# Mutating a minibinder against a Salegentibacter protein

The target is the viral A-type inclusion protein from Salegentibacter.

Target sequence: MRSMRIYVMILALVSIGLTSCNDGSTKELAQQQEELKKQNDSIIGTHERLTAKNNELKTAHNQVSQQLRGLEKLEDSTQLEKLTSIEAKIRDHGAMLASHREMIESHNELGQNFGELSSDAKKTQLSEMQKTHDRIMSEQKEMKSEHDNIEKQHQAIKDMIAKSTSEDESEG

Starting binder: DHEAEILERMLKSLKKLLRRNPSAIKNPDVLNQARITISKASDLLHSVKRRKRKGDPDSPDEKAEMKEIIKLMKSAQKLMKLML

The predicted pose of the binder on its target:
Amino acid sequence: MRSMRIYVMILALVSIGLTSCNDGSTKELAQQQEELKKQNDSIIGTHERLTAKNNELKTAHNQVSQQLRGLEKLEDSTQLEKLTSIEAKIRDHGAMLASHREMIESHNELGQNFGELSSDAKKTQLSEMQKTHDRIMSEQKEMKSEHDNIEKQHQAIKDMIAKSTSEDESEG
Amino acid sequence: DHEAEILERMLKSLKKLLRRNPSAIKNPDVLNQARITISKASDLLHSVKRRKRKGDPDSPDEKAEMKEIIKLMKSAQKLMKLML
């Protein structure tokens, strides 16, 4: 069953690439390539913003963790578990960004010889580029949402720390 | 994780081989297919590594996915030999 799924995927891609036959499709294929180039530029810009944000969150996470460990009451295991979960997400996003960079570089190389390709090879290249772009864009959207959530969690932990510190010995 | 890192290094090596000698490649369609095959392997490895990082305890297809990555890499190597 699993082996048949894999072969069906490979066979479907080959079939799509082998069936193109006309001059009108040449103009459509060039338009599709241009659209993919625009998507690629958007992906690169988003990738740069997410990389910068993930680095900011990593730094903020270290600061929040140090502040929490500075409290005399270290046994709030709920907050420590949140810090562990947040750290894992930041690490996952860093690895995902590194993988996205390599996928983007491979796609820039893939498109270099587009004009030299047969129509069937052009269709296959465009289909694969679109699949990878869709995956990257979906993962970028997910990462953006998770970055926003991490920011909120950091702020909530900071607010809790500030209340605990300022009220404890104020004038009991 | 160790196996995935080894495959990642092997994929990077194949990408480098394709970059260094584009002029030695006589058939642009065959070169394109080799690059696509490596791209498919890279995309699948990306997915496998992401699931591993999330700690998904049930990964019954992981062995099959790793086998597919190896198969794709061997197919790319075969295509590269045809170009030479």
């Amino acid at each position: 069953m699993r082996s048949m799924r894999i072969y069906v995927m490979i066979l479907a891609l080959v079939s799509i690439g082998l069936t193109s036959c006309n001059d009108g499709s040449t103009k459509e294929l060039a338009q599709q390539q241009e659209e993919l180039k625009k998507q690629n530029d958007s992906i690169i810009g988003t990738h740069e913003r997410l990389t910068a944000k993930n680095n900011e969150l990593k730094t903020a996470h270290n600061q929040v963790s140090q502040q929490l460990r500075g409290l005399e009451k270290l046994e709030d295991s709920t907050q420590l578990e949140k810090l562990t979960s947040i750290e894992a997400k930041i690490r996952d996003h860093g690895a995902m960004l590194a993988s996205h960079r390599e996928m983007i570089e491979s796609h820039n190389e893939l498109g270099q010889n587009f004009g030299e390709l047969s129509s069937d090879a052009k269709k296959t290249q465009l289909s694969e580029m679109q699949k990878t772009h869709d995956r990257i864009m979906s993962e970028q959207k997910e990462m953006k949402s998770e970055h926003d959530n991490i920011e909120k969690q950091h702020q909530a932990i900071k607010d809790m720390i500030a209340k605990s510190t300022s009220e404890d010995e104020s004038e009991g | 994780d160790h196996e995935a890192e080894i495959l990642e290094r092997m994929l990077k090596s194949l990408k480098k081989l394709l970059r260094r000698n584009p002029s030695a490649i006589k058939n642009p369609d065959v070169l394109n297919q080799a690059r696509i095959t490596i791209s498919k392997a890279s995309d699948l490895l990306h997915s496998v590594k992401r699931r591993k990082r999330k700690g998904d305890p049930d990964s019954p297809d992981e062995k099959a996915e790793m086998k597919e990555i190896i198969k794709l890499m061997k197919s790319a190597q075969k295509l590269m030999k045809l170009m030479l």

All structures and mutation effects described here come from computation rather than experiment.

## Lys12 to Gln

Q: What does Lys12 to Gln do in the binder's first helix?

A: The calculation is essentially indifferent. Lysine only grazes target Glu102, while glutamine hydrogen-bonds to it without a clear benefit. The starting binder remains the current lead.

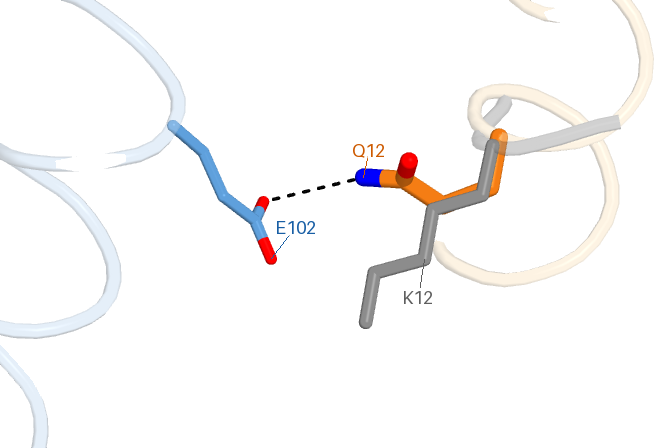
Lys12 to Gln beside target Glu102, with the old side chain gray, the new one orange and target residues blue. In every panel, a dashed line is a polar contact in that particular model; the discussion ignores those that don't recur across predictions.

## Lys15 to His

Q: How does Lys15 to His, also in helix 1, fare?

A: It is predicted to destabilize the complex. Lysine hydrogen-bonds to target Ser106, which histidine scarcely reaches, probably because it is shorter.

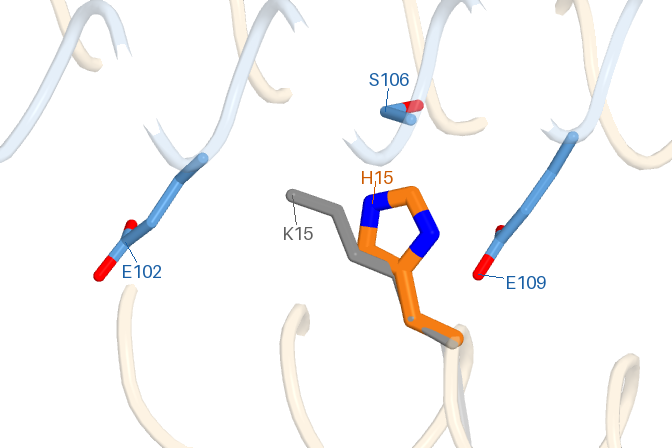
Lys15 to His with target Glu102, Ser106 and Glu109.

## Arg53 to Val and Lys54 to Tyr

Q: What follows from Arg53 to Val with Lys54 to Tyr in helix 2?

A: The calculation disfavors the pair. Valine touches target Asp92 but loses arginine's salt bridge to it and contact with Ala95. Tyrosine trades a salt bridge with target Glu142 for a hydrogen bond to His93 and packing against Met96. This acidic patch seems to prefer positive charges.

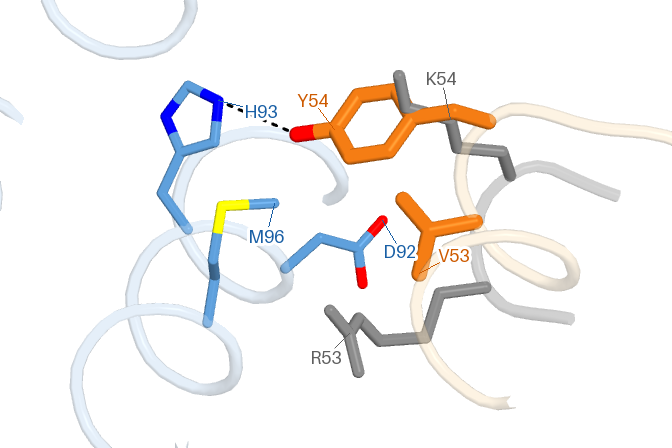
Arg53 to Val and Lys54 to Tyr with target Asp92, His93 and Met96, the old binder overlaid on the new pose.

## Asn32 to Thr and Arg53 to His

Q: What happens with Asn32 to Thr and Arg53 to His, far apart on helix 2?

A: This mutant is disfavored. Threonine rests against target Leu117 and Gln125 but lacks asparagine's hydrogen bonds to Gln125 and the Ala121 backbone. Histidine meets target Asp92 without the salt bridge. Either loss could be responsible.

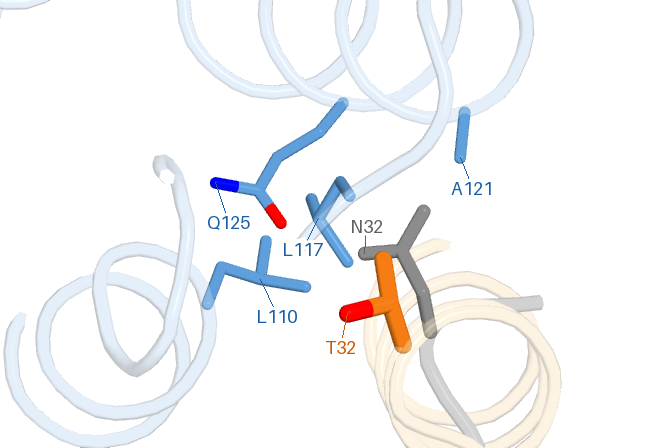
Asn32 to Thr with target Leu110, Leu117, Ala121 and Gln125.

## Arg35 to Leu and Arg53 to Lys

Q: How do Arg35 to Leu and Arg53 to Lys, both in helix 2, affect the complex?

A: Together they are predicted to destabilize it. Leucine keeps the contact with target Leu110, and lysine the salt bridge to Asp92. Packing between position 53 and target Ala95 disappears, as does that between binder His46 and target Ser99, but neither change clearly explains the result.

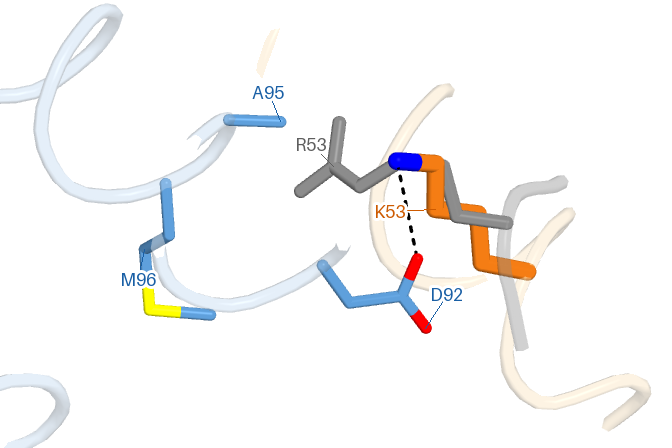
Arg53 to Lys with target Asp92, Ala95 and Met96.

## Asn32 to Gln and Ser39 to Asp

Q: What about Asn32 to Gln with Ser39 to Asp, in helix 2?

A: The calculation strongly disfavors them and finds no reliable bound arrangement. Glutamine may be too long for asparagine's hydrogen bonds, or aspartate's charge may fit poorly where serine brushes target His107 and Thr132.

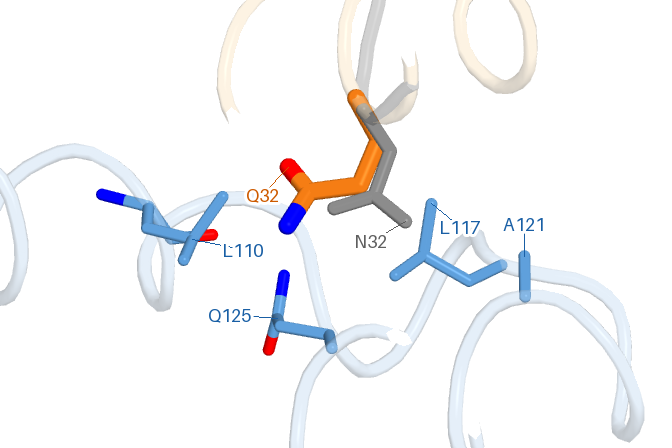
Asn32 to Gln, overlaid on the earlier pose, with target Leu110, Leu117, Ala121 and Gln125.

## Asn32 to Met and Asp43 to Val

Q: How does helix 2 respond to Asn32 to Met with Asp43 to Val?

A: The pair is predicted to stabilize the complex, and this mutant becomes the current lead. Methionine gives up asparagine's hydrogen bonds and lies across target Leu117, Ala121, Thr124 and Gln125. Valine exchanges a hydrogen bond to target Thr132 for packing against Met103 and Arg135.

Elsewhere, binder His46, Ser47 and Arg50 gain contacts with target Met96, Arg135 and Asp92, respectively, while binder Ile36 loses some packing. Nonpolar side chains appear to suit this face, though neither mutation can be credited alone.

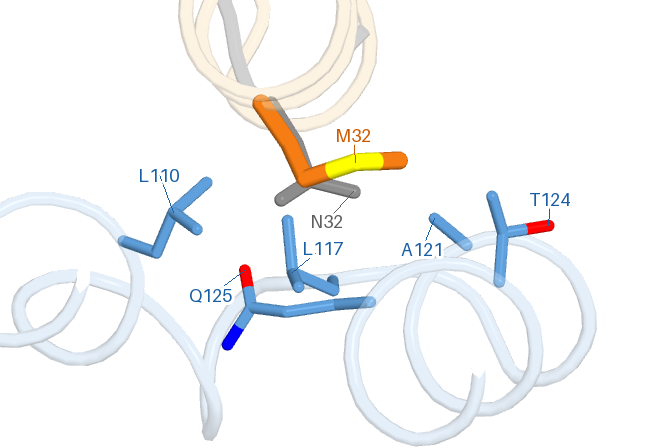
Asn32 to Met with target Leu110, Leu117, Ala121, Thr124 and Gln125.

## Ile36 to Pro and Arg50 to Tyr

Q: What is the effect of Ile36 to Pro with Arg50 to Tyr?

A: A large destabilization is predicted, and the binder cannot be placed with confidence. In the current lead, isoleucine contacts target Leu110 and Glu128, and arginine pairs with Asp92 and Glu142. Proline probably distorts helix 2, while tyrosine cannot form those salt bridges.

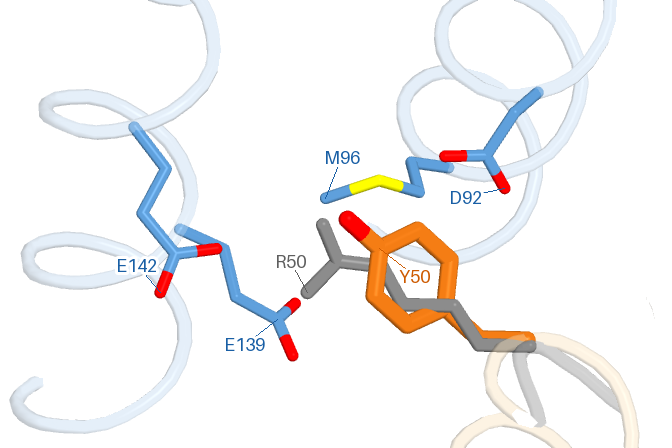
Arg50 to Tyr, overlaid on the earlier pose, with target Asp92, Met96, Glu139 and Glu142.

## Lys15 to His and Arg50 to Lys

Q: How does Lys15 to His fare alongside Arg50 to Lys?

A: The combination is heavily disfavored. Position 15 only skims the target before and after. Lys50 keeps the contacts with target Met96 and Glu142, and pairs with Glu139 in place of Asp92. These modest shifts do not explain so large an effect.

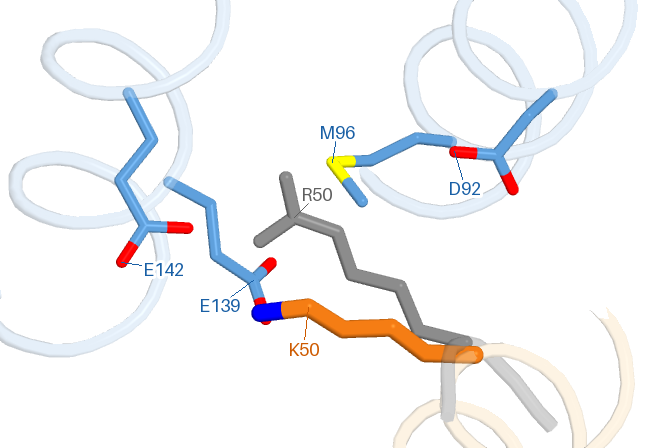
Arg50 to Lys with target Asp92, Met96, Glu139 and Glu142.

## Arg35 to Tyr and Ser47 to Glu

Q: What do Arg35 to Tyr and Ser47 to Glu do in helix 2?

A: They are predicted to destabilize the complex greatly, leaving its geometry uncertain. In the current lead, arginine lies against target Leu110 and hydrogen-bonds to the Glu109 backbone, while serine bonds to Arg135. A rigid ring or a longer acidic side chain may not fit these places.

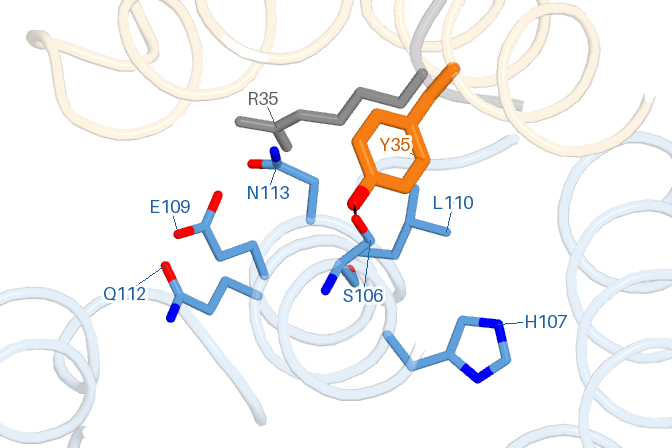
Arg35 to Tyr with target Ser106, His107, Glu109, Leu110, Gln112 and Asn113.

## Arg35 to Lys and Val43 to Ser

Q: Where does Arg35 to Lys with Val43 to Ser leave the design?

A: It is strongly disfavored by the calculation. Lysine still touches target Leu110 but misses the Glu109 backbone bond. Serine loses valine's packing against target Met103 and Arg135, and hydrogen-bonds to Arg135 in place of binder Ser47. Both mutations may contribute.

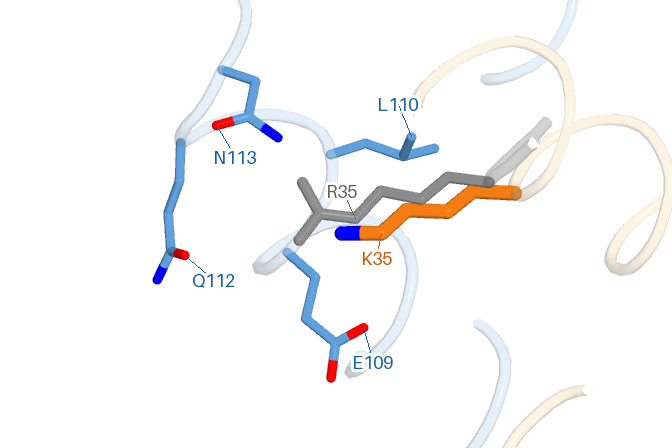
Arg35 to Lys with target Glu109, Leu110, Gln112 and Asn113.

## Met32 to Leu

Q: What does Met32 to Leu do alone?

A: The predicted result is a much less stable complex. Leucine retains target Leu117, Ala121 and Gln125 but misses Thr124. Binder Asp29, Ile36 and Val43 also lose packing, suggesting that the branched side chain seats helix 2 less well than flexible methionine.

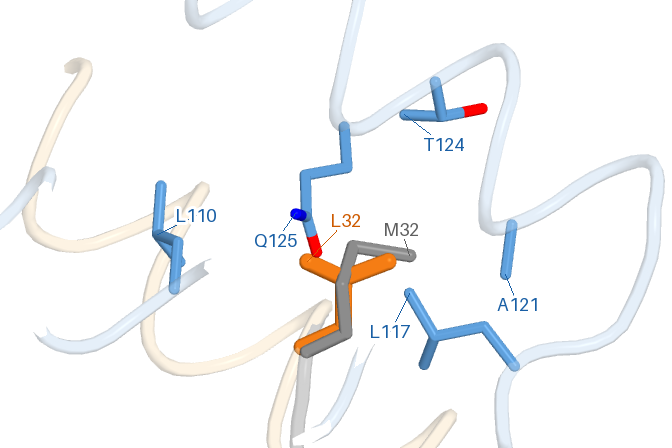
Met32 to Leu with target Leu110, Leu117, Ala121, Thr124 and Gln125.

## Ser42 to Tyr

Q: How does Ser42 to Tyr, midway along helix 2, fare?

A: The calculation favors it, and it joins the current lead. Serine makes no lasting contact, whereas tyrosine reaches target Ser99, Glu102 and Met103, probably covering unused surface with its ring. In helix 1, binder Lys12 and Lys15 gain contacts with target Glu102, and Lys15 a salt bridge to target Glu105.

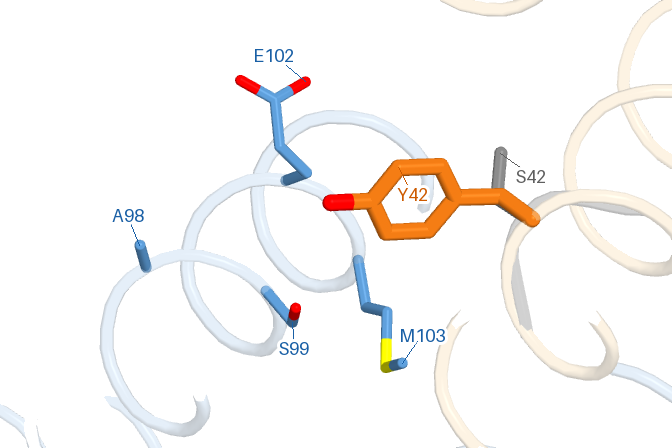
Ser42 to Tyr with target Ala98, Ser99, Glu102 and Met103.

## Pro28 to Ala

Q: What follows from Pro28 to Ala, early in helix 2?

A: This mutation is predicted to destabilize the complex. Both residues touch target Glu116, so the effect may be indirect. Binder Arg35 gains a hydrogen bond to target Asn113, but binder Lys15 and Arg19 lose their salt bridges to target Glu105.

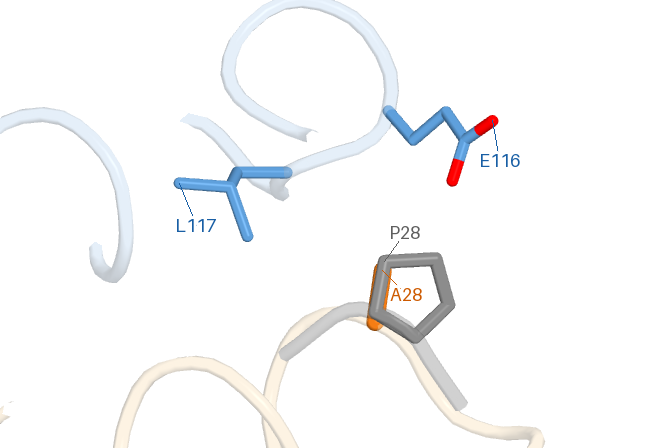
Pro28 to Ala with target Glu116 and Leu117.

## Ser47 to Asp

Q: What is the effect of Ser47 to Asp?

A: It is disfavored by the calculation. The hydrogen bond to target Arg135 becomes a salt bridge, but binder Tyr42 loses packing against target Ser99 and Met103, and binder Lys15 its bond to target Ser106. Those losses may outweigh the new charge pair.

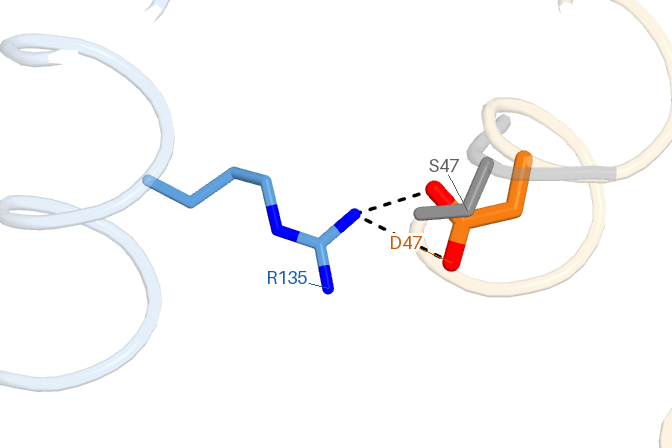
Ser47 to Asp with target Arg135.

## What this target wants

The best design carries Asn32 to Met, Ser42 to Tyr and Asp43 to Val. Its interface is confidently modelled, and the calculation strongly favors it over the start.

Final binder: DHEAEILERMLKSLKKLLRRNPSAIKNPDVLMQARITISKAYVLLHSVKRRKRKGDPDSPDEKAEMKEIIKLMKSAQKLMKLML

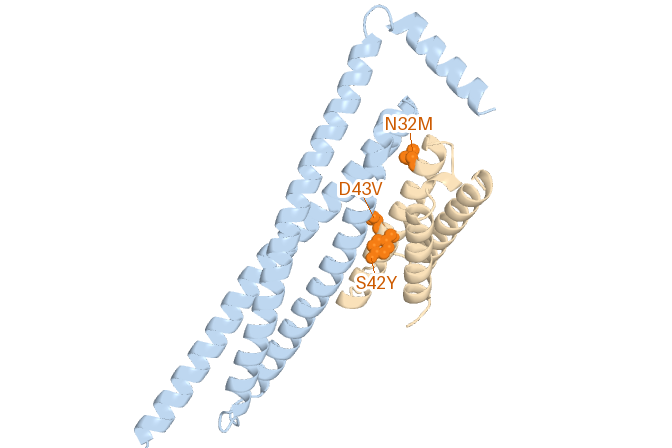
The final complex, with the target pale blue, the binder pale orange and the mutated side chains as orange spheres.

The predictions favor a binder that packs through helix 2, with flexible, nonpolar Met32, aromatic Tyr42 and compact Val43 alongside Ile36 and His46. Around this core they favor long, positive side chains: Lys15 and Arg19 facing target Glu102, Glu105 and Glu109, and Arg50 and Arg53 facing target Glu139, Glu142 and Asp92. They also support keeping binder Pro28, Arg35 and a small, neutral Ser47, although the arginines at 35, 50 and 53 are tested only in paired mutations.

On the same predictions, the binder should avoid histidine at 15, leucine at 32, an acid at 47 and probably proline in the middle of helix 2.